Mutating a minibinder against bacterial 3-deoxy-D-manno-octulosonate 8-phosphate phosphatase

Target sequence: MVAKQLSAEHLISVAFVVFDFDGVFTDNRVLVGEDGRESVFCSRADGLGLEQLPRVGIGCLVLSTETNPVVSARAAKLRLECVQGLGDTKWEALNGILGERRLDPATVAYVGNDINDLDCLRNVGVPICVADAYPEVLATARYTTERPGGRGAVREVCDLIVKANEPSG

Starting binder sequence: MSLEEEAKKLAEEIAEEYRAEGYKVEKIAEEKRKDKNGNPYVSYVFFVEKDDEELIVTQNFPLSEVEQ

Predicted complex (target, then binder):
């Protein structure tokens, strides 16, 4: 098996977590109505998990190649910073952000699901894929979640980060 | 009524449709954008919830006659 099941011990060194949006917060399905309306399901549990990260001193960021307002609107609802970079690859955009903030990639966890996440996964200290990530991503990430995208993967990562930051005893 | 005013009215009708079905509805974005051909449109994004399920609903409306 290439990727290991993610556990709290793998997240002890994490100072910052980056999430892809599509296929991570969502299950990669879009309901399209006859009037062109698009609907996407998200997990309510993710919001509760994300609220805990600042309490343990861990920052997070949503990073997406999508330009539509769904990603930034969802992130804003969750009080999350969101970057929808388009001029560079995802890694070039992320690396620039990390440099500006003086964050060592070795302390970064990245959660992805698709081939456009591969460069980020290859360059961060804790590369994570969701349980239902595409096969090449499963082969590249070091760790996998038990829960699939849009169905608890984000909450799982948040809960494990919190557990990793619990006081001993 | 301008296309922008018409889009706003139609977007409110969508929100009321969900409310009539018992959903809680919050408009979380209203953004003017251009498509790949340069045609302007406005994108409305709603956060829609009922019970423990959450939906993000997006509707785009053109702001010009479609001719390119």
């Amino acid at each position: 098996m290439v990727a290991k099941q993610l556990s709290a011990e793998h997240l002890i060194s994490v100072a910052f977590v980056v999430f892809d949006f599509d296929g991570v917060f969502t299950d990669n399905r879009v309901l399209v109505g006859e009037d062109g309306r698009e609907s996407v399901f998200c997990s309510r549990a993710d919001g509760l998990g994300l609220e805990q990260l600042p309490r343990v001193g861990i920052g997070c960021l949503v990073l997406s190649t999508e330009t539509n307002p769904v990603v930034s609107a969802r992130a804003a609802k969750l009080r999350l910073e969101c970057v929808q970079g388009l001029g560079d690859t995802k890694w070039e955009a992320l690396n620039g952000i990390l440099g500006e903030r003086r964050l060592d990639p070795a302390t970064v966890a990245y959660v992805g699901n698709d081939i456009n996440d591969l460069d980020c996964l290859r360059n961060v200290g804790v590369p994570i894929c969701v349980a239902d990530a595409y096969p090449e991503v499963l082969a590249t990430a070091r760790y996998t979640t038990e829960r699939p995208g849009g169905r608890g993967a984000v909450r799982e990562v948040c809960d494990l980060i919190v557990k990793a930051n619990e006081p001993s005893g | 009524m301008s296309l922008e005013e018409e889009a706003k009215k139609l977007a409110e009708e969508i929100a009321e449709e969900y409310r009539a079905e018992g959903y809680k509805v919050e408009k979380i974005a209203e953004e003017k954008r251009k498509d790949k051909n340069g045609n302007p449109y406005v994108s409305y994004v709603f956060f829609v919830e009922k019970d423990d399920e959450e939906l993000i609903v997006t509707q785009n409306f053109p702001l010009s006659e479609v001719e390119q």

All structures and binding outcomes here are computed predictions, and none comes from an experiment.

1. Do the binder mutations E17V, E31V and L55M together affect binding to the target? Prediction: They seem to, weakening it greatly, so the starting design stays. Beforehand, binder E17 forms a salt bridge with target R37, E31 grazes target P69 and S72, and L55 rests against target F41. Valine cannot keep the salt bridge, but the variant cannot be placed reliably on the target, and no single mutation can be blamed.

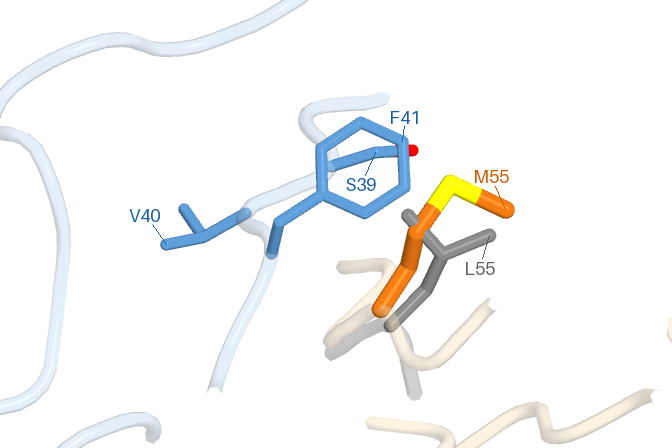
L55M is overlaid on the earlier design's pose near target S39, V40 and F41, with the old side chain gray, the new one orange and target residues blue. Dashes in these pictures mark polar contacts in a single prediction; the text follows the consensus of the predictions, so the two can differ.

2. Consider E26H, E49Q and D52A. Do they raise, lower or preserve binding? Prediction: They lower it and are dropped. Binder E26 and E49 start out in salt bridges with target K77 and R44, respectively, and binder D52 lies at the edge of R44. The variant's position is uncertain, but removing negative charge beside these positive residues is a plausible cost.

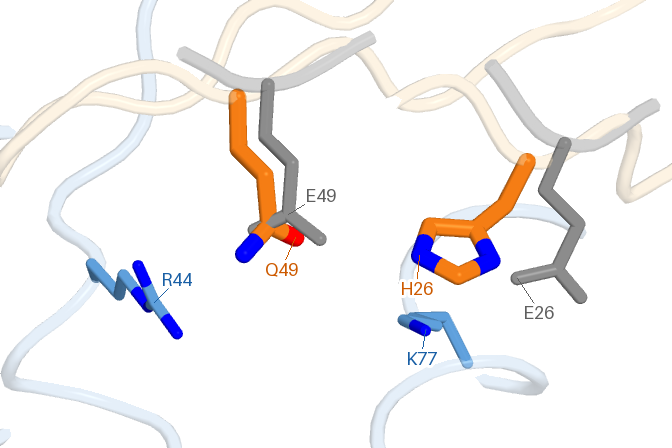
E49Q and E26H are shown with target R44 and K77.

3. Were the binder to carry F47I and I56M, how would it fare against the best design so far? Prediction: Likely better, and both mutations are kept. Binder F47 lies against target K77, whereas the smaller I47 only brushes target R74. On the binder's third strand, M56 keeps the backbone hydrogen bond to target V40 and the packing with C42, V70 and R74, and adds packing with F21 and V40. Flexible methionine may fit this largely nonpolar patch better, though the trial does not separate the mutations.

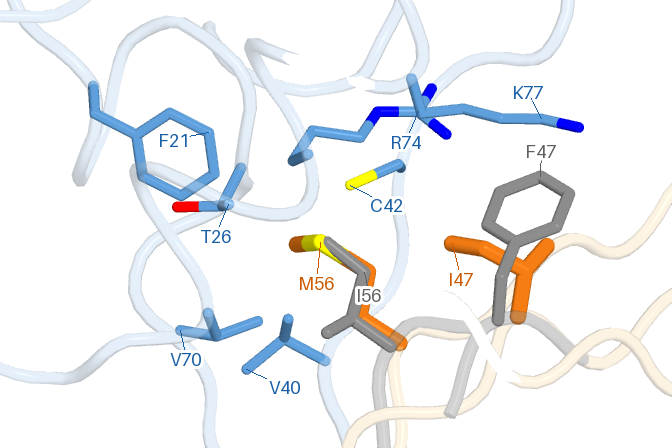
I56M and F47I are shown with target F21, V40, C42, V70, R74 and K77.

4. Rank a variant carrying L55M and V57L against the best design so far: which binds more strongly? Prediction: The existing design, by a wide margin, so it stays. Its third-strand residues L55 and V57 press against target F41 and R37, respectively. The replacements remain hydrophobic, yet no dependable binding arrangement emerges, suggesting that shape matters here. L55M also appears in trial 1, which makes it suspect without proving it responsible.

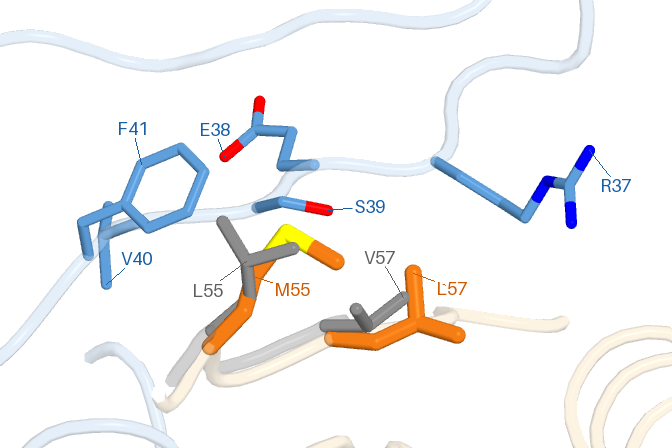
L55M and V57L are shown beside target R37 through F41.

5. Do I28F, M56I and Q59R together bring a gain in affinity? Prediction: No, they reduce it, and the set is discarded. Binder F28 reaches beyond target A73 to A76 and K77, while I56 gives up target F21. Binder R59 keeps the hydrogen bond to the backbone of target D35 but loses the one to R37. The wider contact at position 28 evidently does not ensure a gain, but the cause of the loss is unresolved.

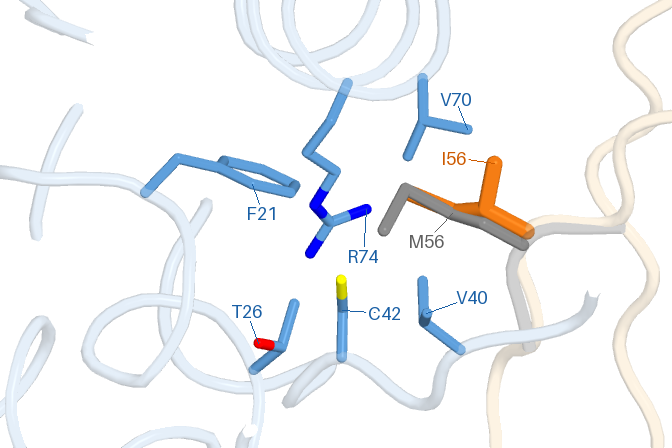
M56I is shown with target F21, V40, C42, V70 and R74.

6. Do E49K and E54R affect how the binder holds the target? Prediction: They seem to, weakening binding sharply, and neither is kept. Binder E49 forms a salt bridge with target R44, and E54 forms one with target R74 while pairing its backbone with target C42. The variant has no trustworthy placement, probably because it sets positive side chains against two arginines.

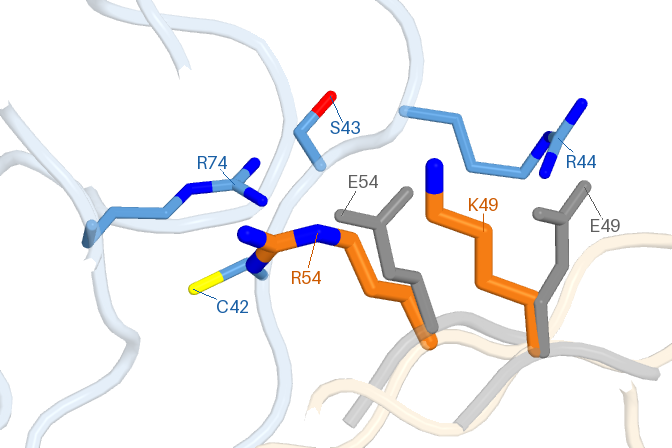
E54R and E49K are overlaid on the earlier design's pose near target C42, R44 and R74.

7. Consider Q59R alone. Does it raise, lower or preserve binding? Prediction: It raises it and is carried forward. At the end of the third strand, arginine retains glutamine's hydrogen bond to the backbone of target D35 and its packing with R37, but not the hydrogen bond to R37. Elsewhere, binder S43 and N60 gain hydrogen bonds to target N68, so the benefit may be indirect. The loss in trial 5 now seems to lie with the other mutations or their combination with this one.

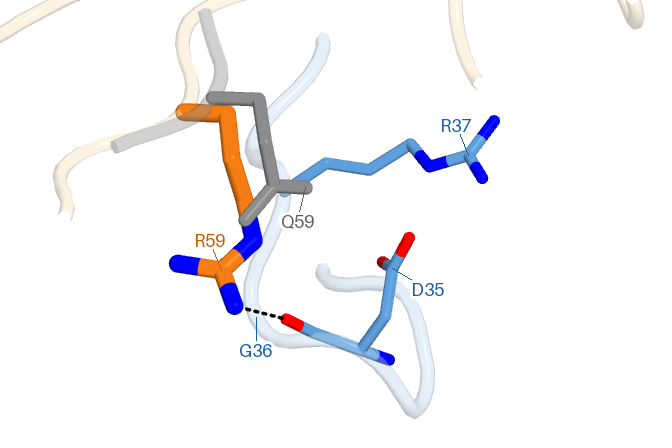
Q59R is shown with target D35, G36 and R37.

8. Were the binder to carry E53L, how would it compare with the best design so far? Prediction: Likely on par, and it is not adopted. Binder E53, on the third strand, leans on target F41, whereas leucine hardly reaches it. A more hydrophobic side chain seems to offer little without closer packing.

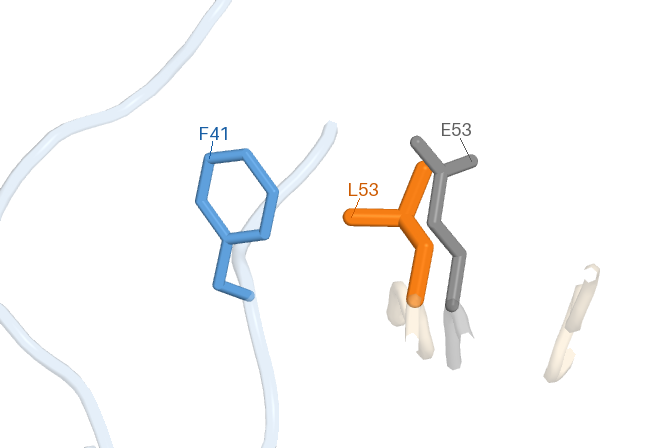
E53L is shown beside target F41.

9. Which binds more strongly, the T58R variant or the best design so far? Prediction: The existing design, by far, so threonine stays. Binder T58 pairs with target E38 through a backbone hydrogen bond. Arginine could in principle keep that bond and attract the glutamate, but the variant cannot be positioned with confidence, and the contacts do not explain the loss.

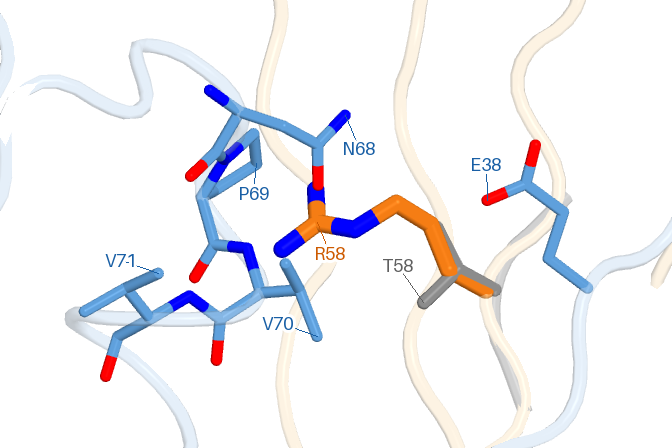
T58R is overlaid on the earlier design's pose near target E38, N68, P69 and V70.

10. Is E53L with T58R a gain-of-affinity combination? Prediction: No, affinity falls steeply, and the pair is dropped. Binder E53 and T58 ordinarily meet target F41 and E38, respectively, but the variant's contacts cannot be established. Given trials 8 and 9, T58R is the likely cause, and E53L does not offset it.

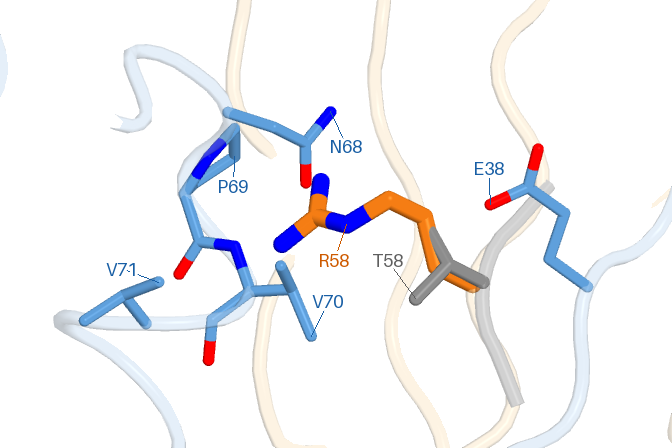
T58R from this variant is laid onto the earlier design's pose beside target E38, N68, P69 and V70.

11. Does E54D affect binding? Prediction: It seems to, weakening it, so glutamate stays. Binder D54 preserves the backbone hydrogen bond to target C42 and the salt bridges to R44 and R74. Some contacts appear elsewhere, but binder S43 and N60 lose their hydrogen bonds to target N68, and binder M56 loses target F21. The shorter side chain may shift the binder as it keeps its charge pairs.

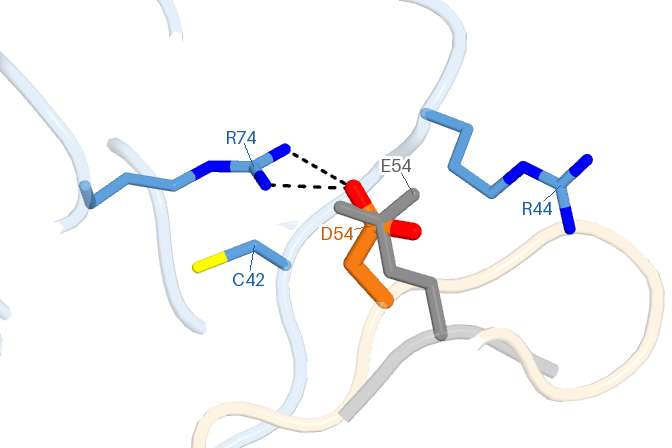
E54D is shown with target C42, R44 and R74.

12. Consider D51G. Does it raise, lower or preserve binding? Prediction: It preserves it, and the best design so far is unchanged. This binder loop position only skims target R44 as either aspartate or glycine, which suggests that its side chain contributes little.

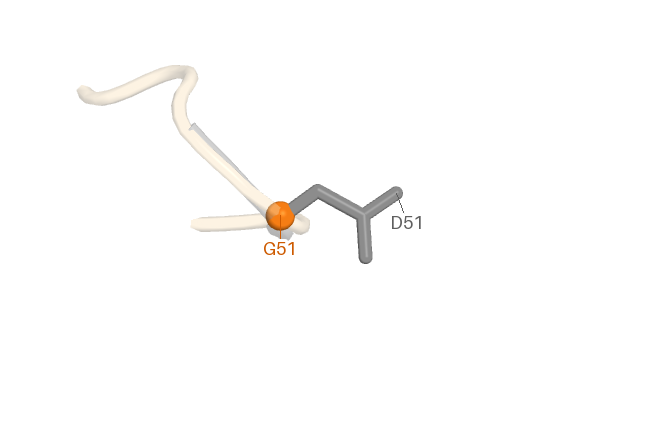
D51G is shown with no target residue close enough to be drawn.

13. Were the binder to carry I28A, K50M and M56L, how would it fare? Prediction: Likely better than the best design so far, and all three are kept. On the second strand, K50 has no lasting target contact, whereas M50 settles against target F41, an aromatic partner suited to methionine. Binder A28 draws back from target A73, which binder V45 now contacts. Binder L56 loses target F21 but adds packing with V40 and C42, retaining V70, R74 and the backbone bond. Better nonpolar packing may explain the gain, though no mutation can be credited alone.

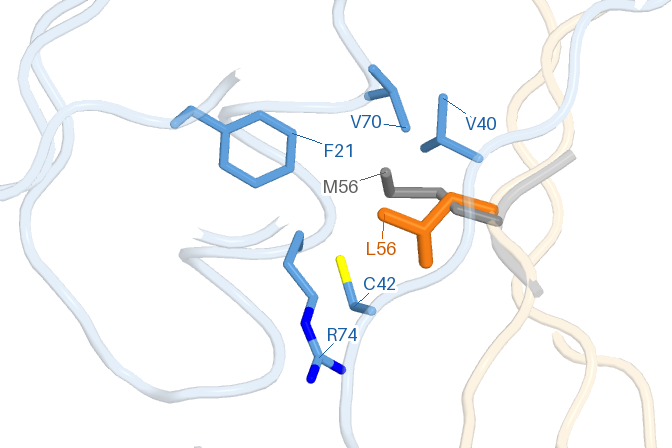
M56L is shown with target F21, V40, C42, V70 and R74.

14. Rank a variant with E30A, Y44I and T58R against the best design so far: which binds more strongly? Prediction: The existing design, which stays. Binder positions 30 and 44 make no consistent target contact before or after. Binder T58 now has a hydrogen bond to target N68, which R58 trades for a salt bridge with target E38 and packing with P69. That trade may be unhelpful here, or the other mutations may disturb the binder's own sheet.

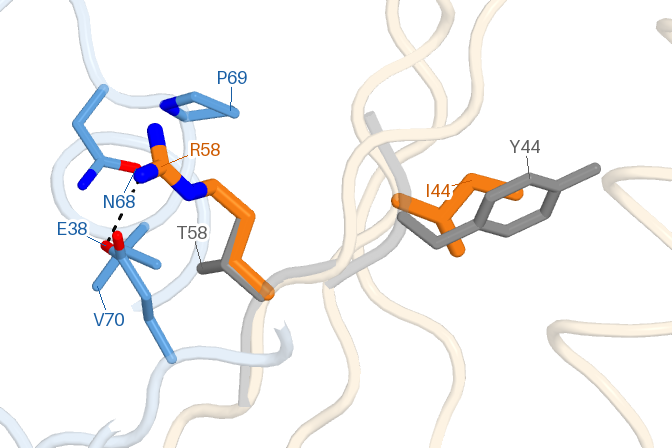
T58R and Y44I are shown with target E38, N68, P69 and V70.

15. Do Y18K and L56H bring a gain in affinity? Prediction: No, they greatly reduce it and are discarded. In the binder's helix, Y18 lightly touches target R37 and S39, while K18 has no regular contact. Binder H56 keeps its backbone bond to target V40 and contacts with C42, V70 and R74, but no longer packs against V40. Polar histidine may suit this patch poorly, although losing tyrosine could also unsettle the binder's fold.

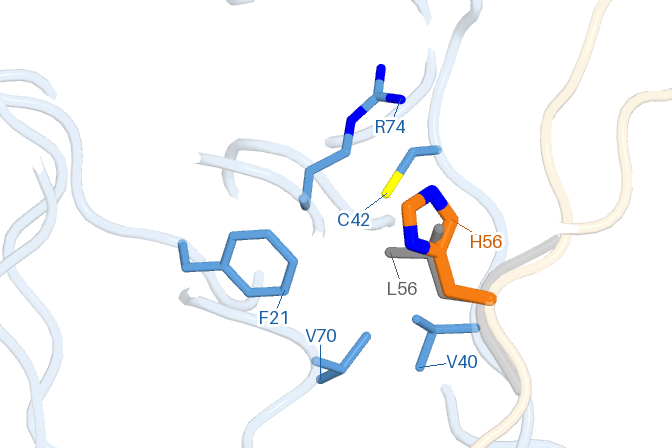
L56H is shown with target F21, V40, C42, V70 and R74.

16. Do S2T and T58R affect binding? Prediction: They do not appear to, and neither is adopted. Binder position 2 has no sustained target contact either way. Binder R58 keeps the backbone bond to target E38, gains a salt bridge to it and packing with target P69 and V70, and loses the hydrogen bond to N68. These changes may balance out. The contrast with trial 9 suggests that arginine's effect depends on the surrounding sequence, and the loss in trial 14 now points toward E30A or Y44I.

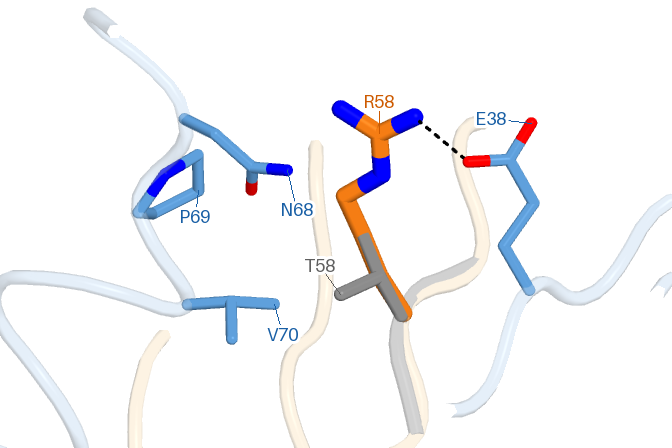
T58R is shown with target E38, N68, P69 and V70.

The overall best design comes from trial 13. It differs from the start by I28A, F47I, K50M, I56L and Q59R, has a confidently modelled interface, and is predicted to bind far better.

Final binder sequence: MSLEEEAKKLAEEIAEEYRAEGYKVEKAAEEKRKDKNGNPYVSYVFIVEMDDEELLVTRNFPLSEVEQ

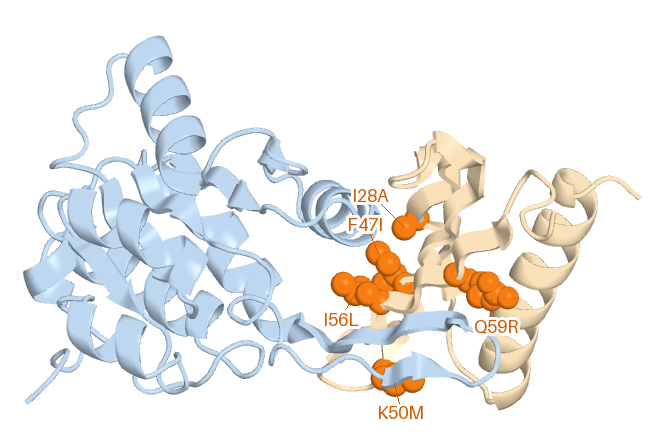
The final complex shows the target in pale blue and the binder in pale orange, with side chains that differ from the start as orange spheres.

The predictions favor a binder strand whose positions 54, 56 and 58 pair backbones with target C42, V40 and E38. They favor leucine or methionine at binder position 56, glutamate over aspartate at 54, and arginine at 59, with threonine the safer choice at 58. Binder glutamates 17, 26, 49 and 54 complement the target's positive R37, K77, R44 and R74. Nonpolar side chains complete the modelled fit: binder M50 and L55 against target F41, V57 against target R37, I47 against target K77, and V45 against target P69, V70 and A73.

The predictions discourage neutralizing or reversing those glutamates, placing histidine at 56, or reshaping L55 and V57, although each of these warnings rests on mutations made in combination.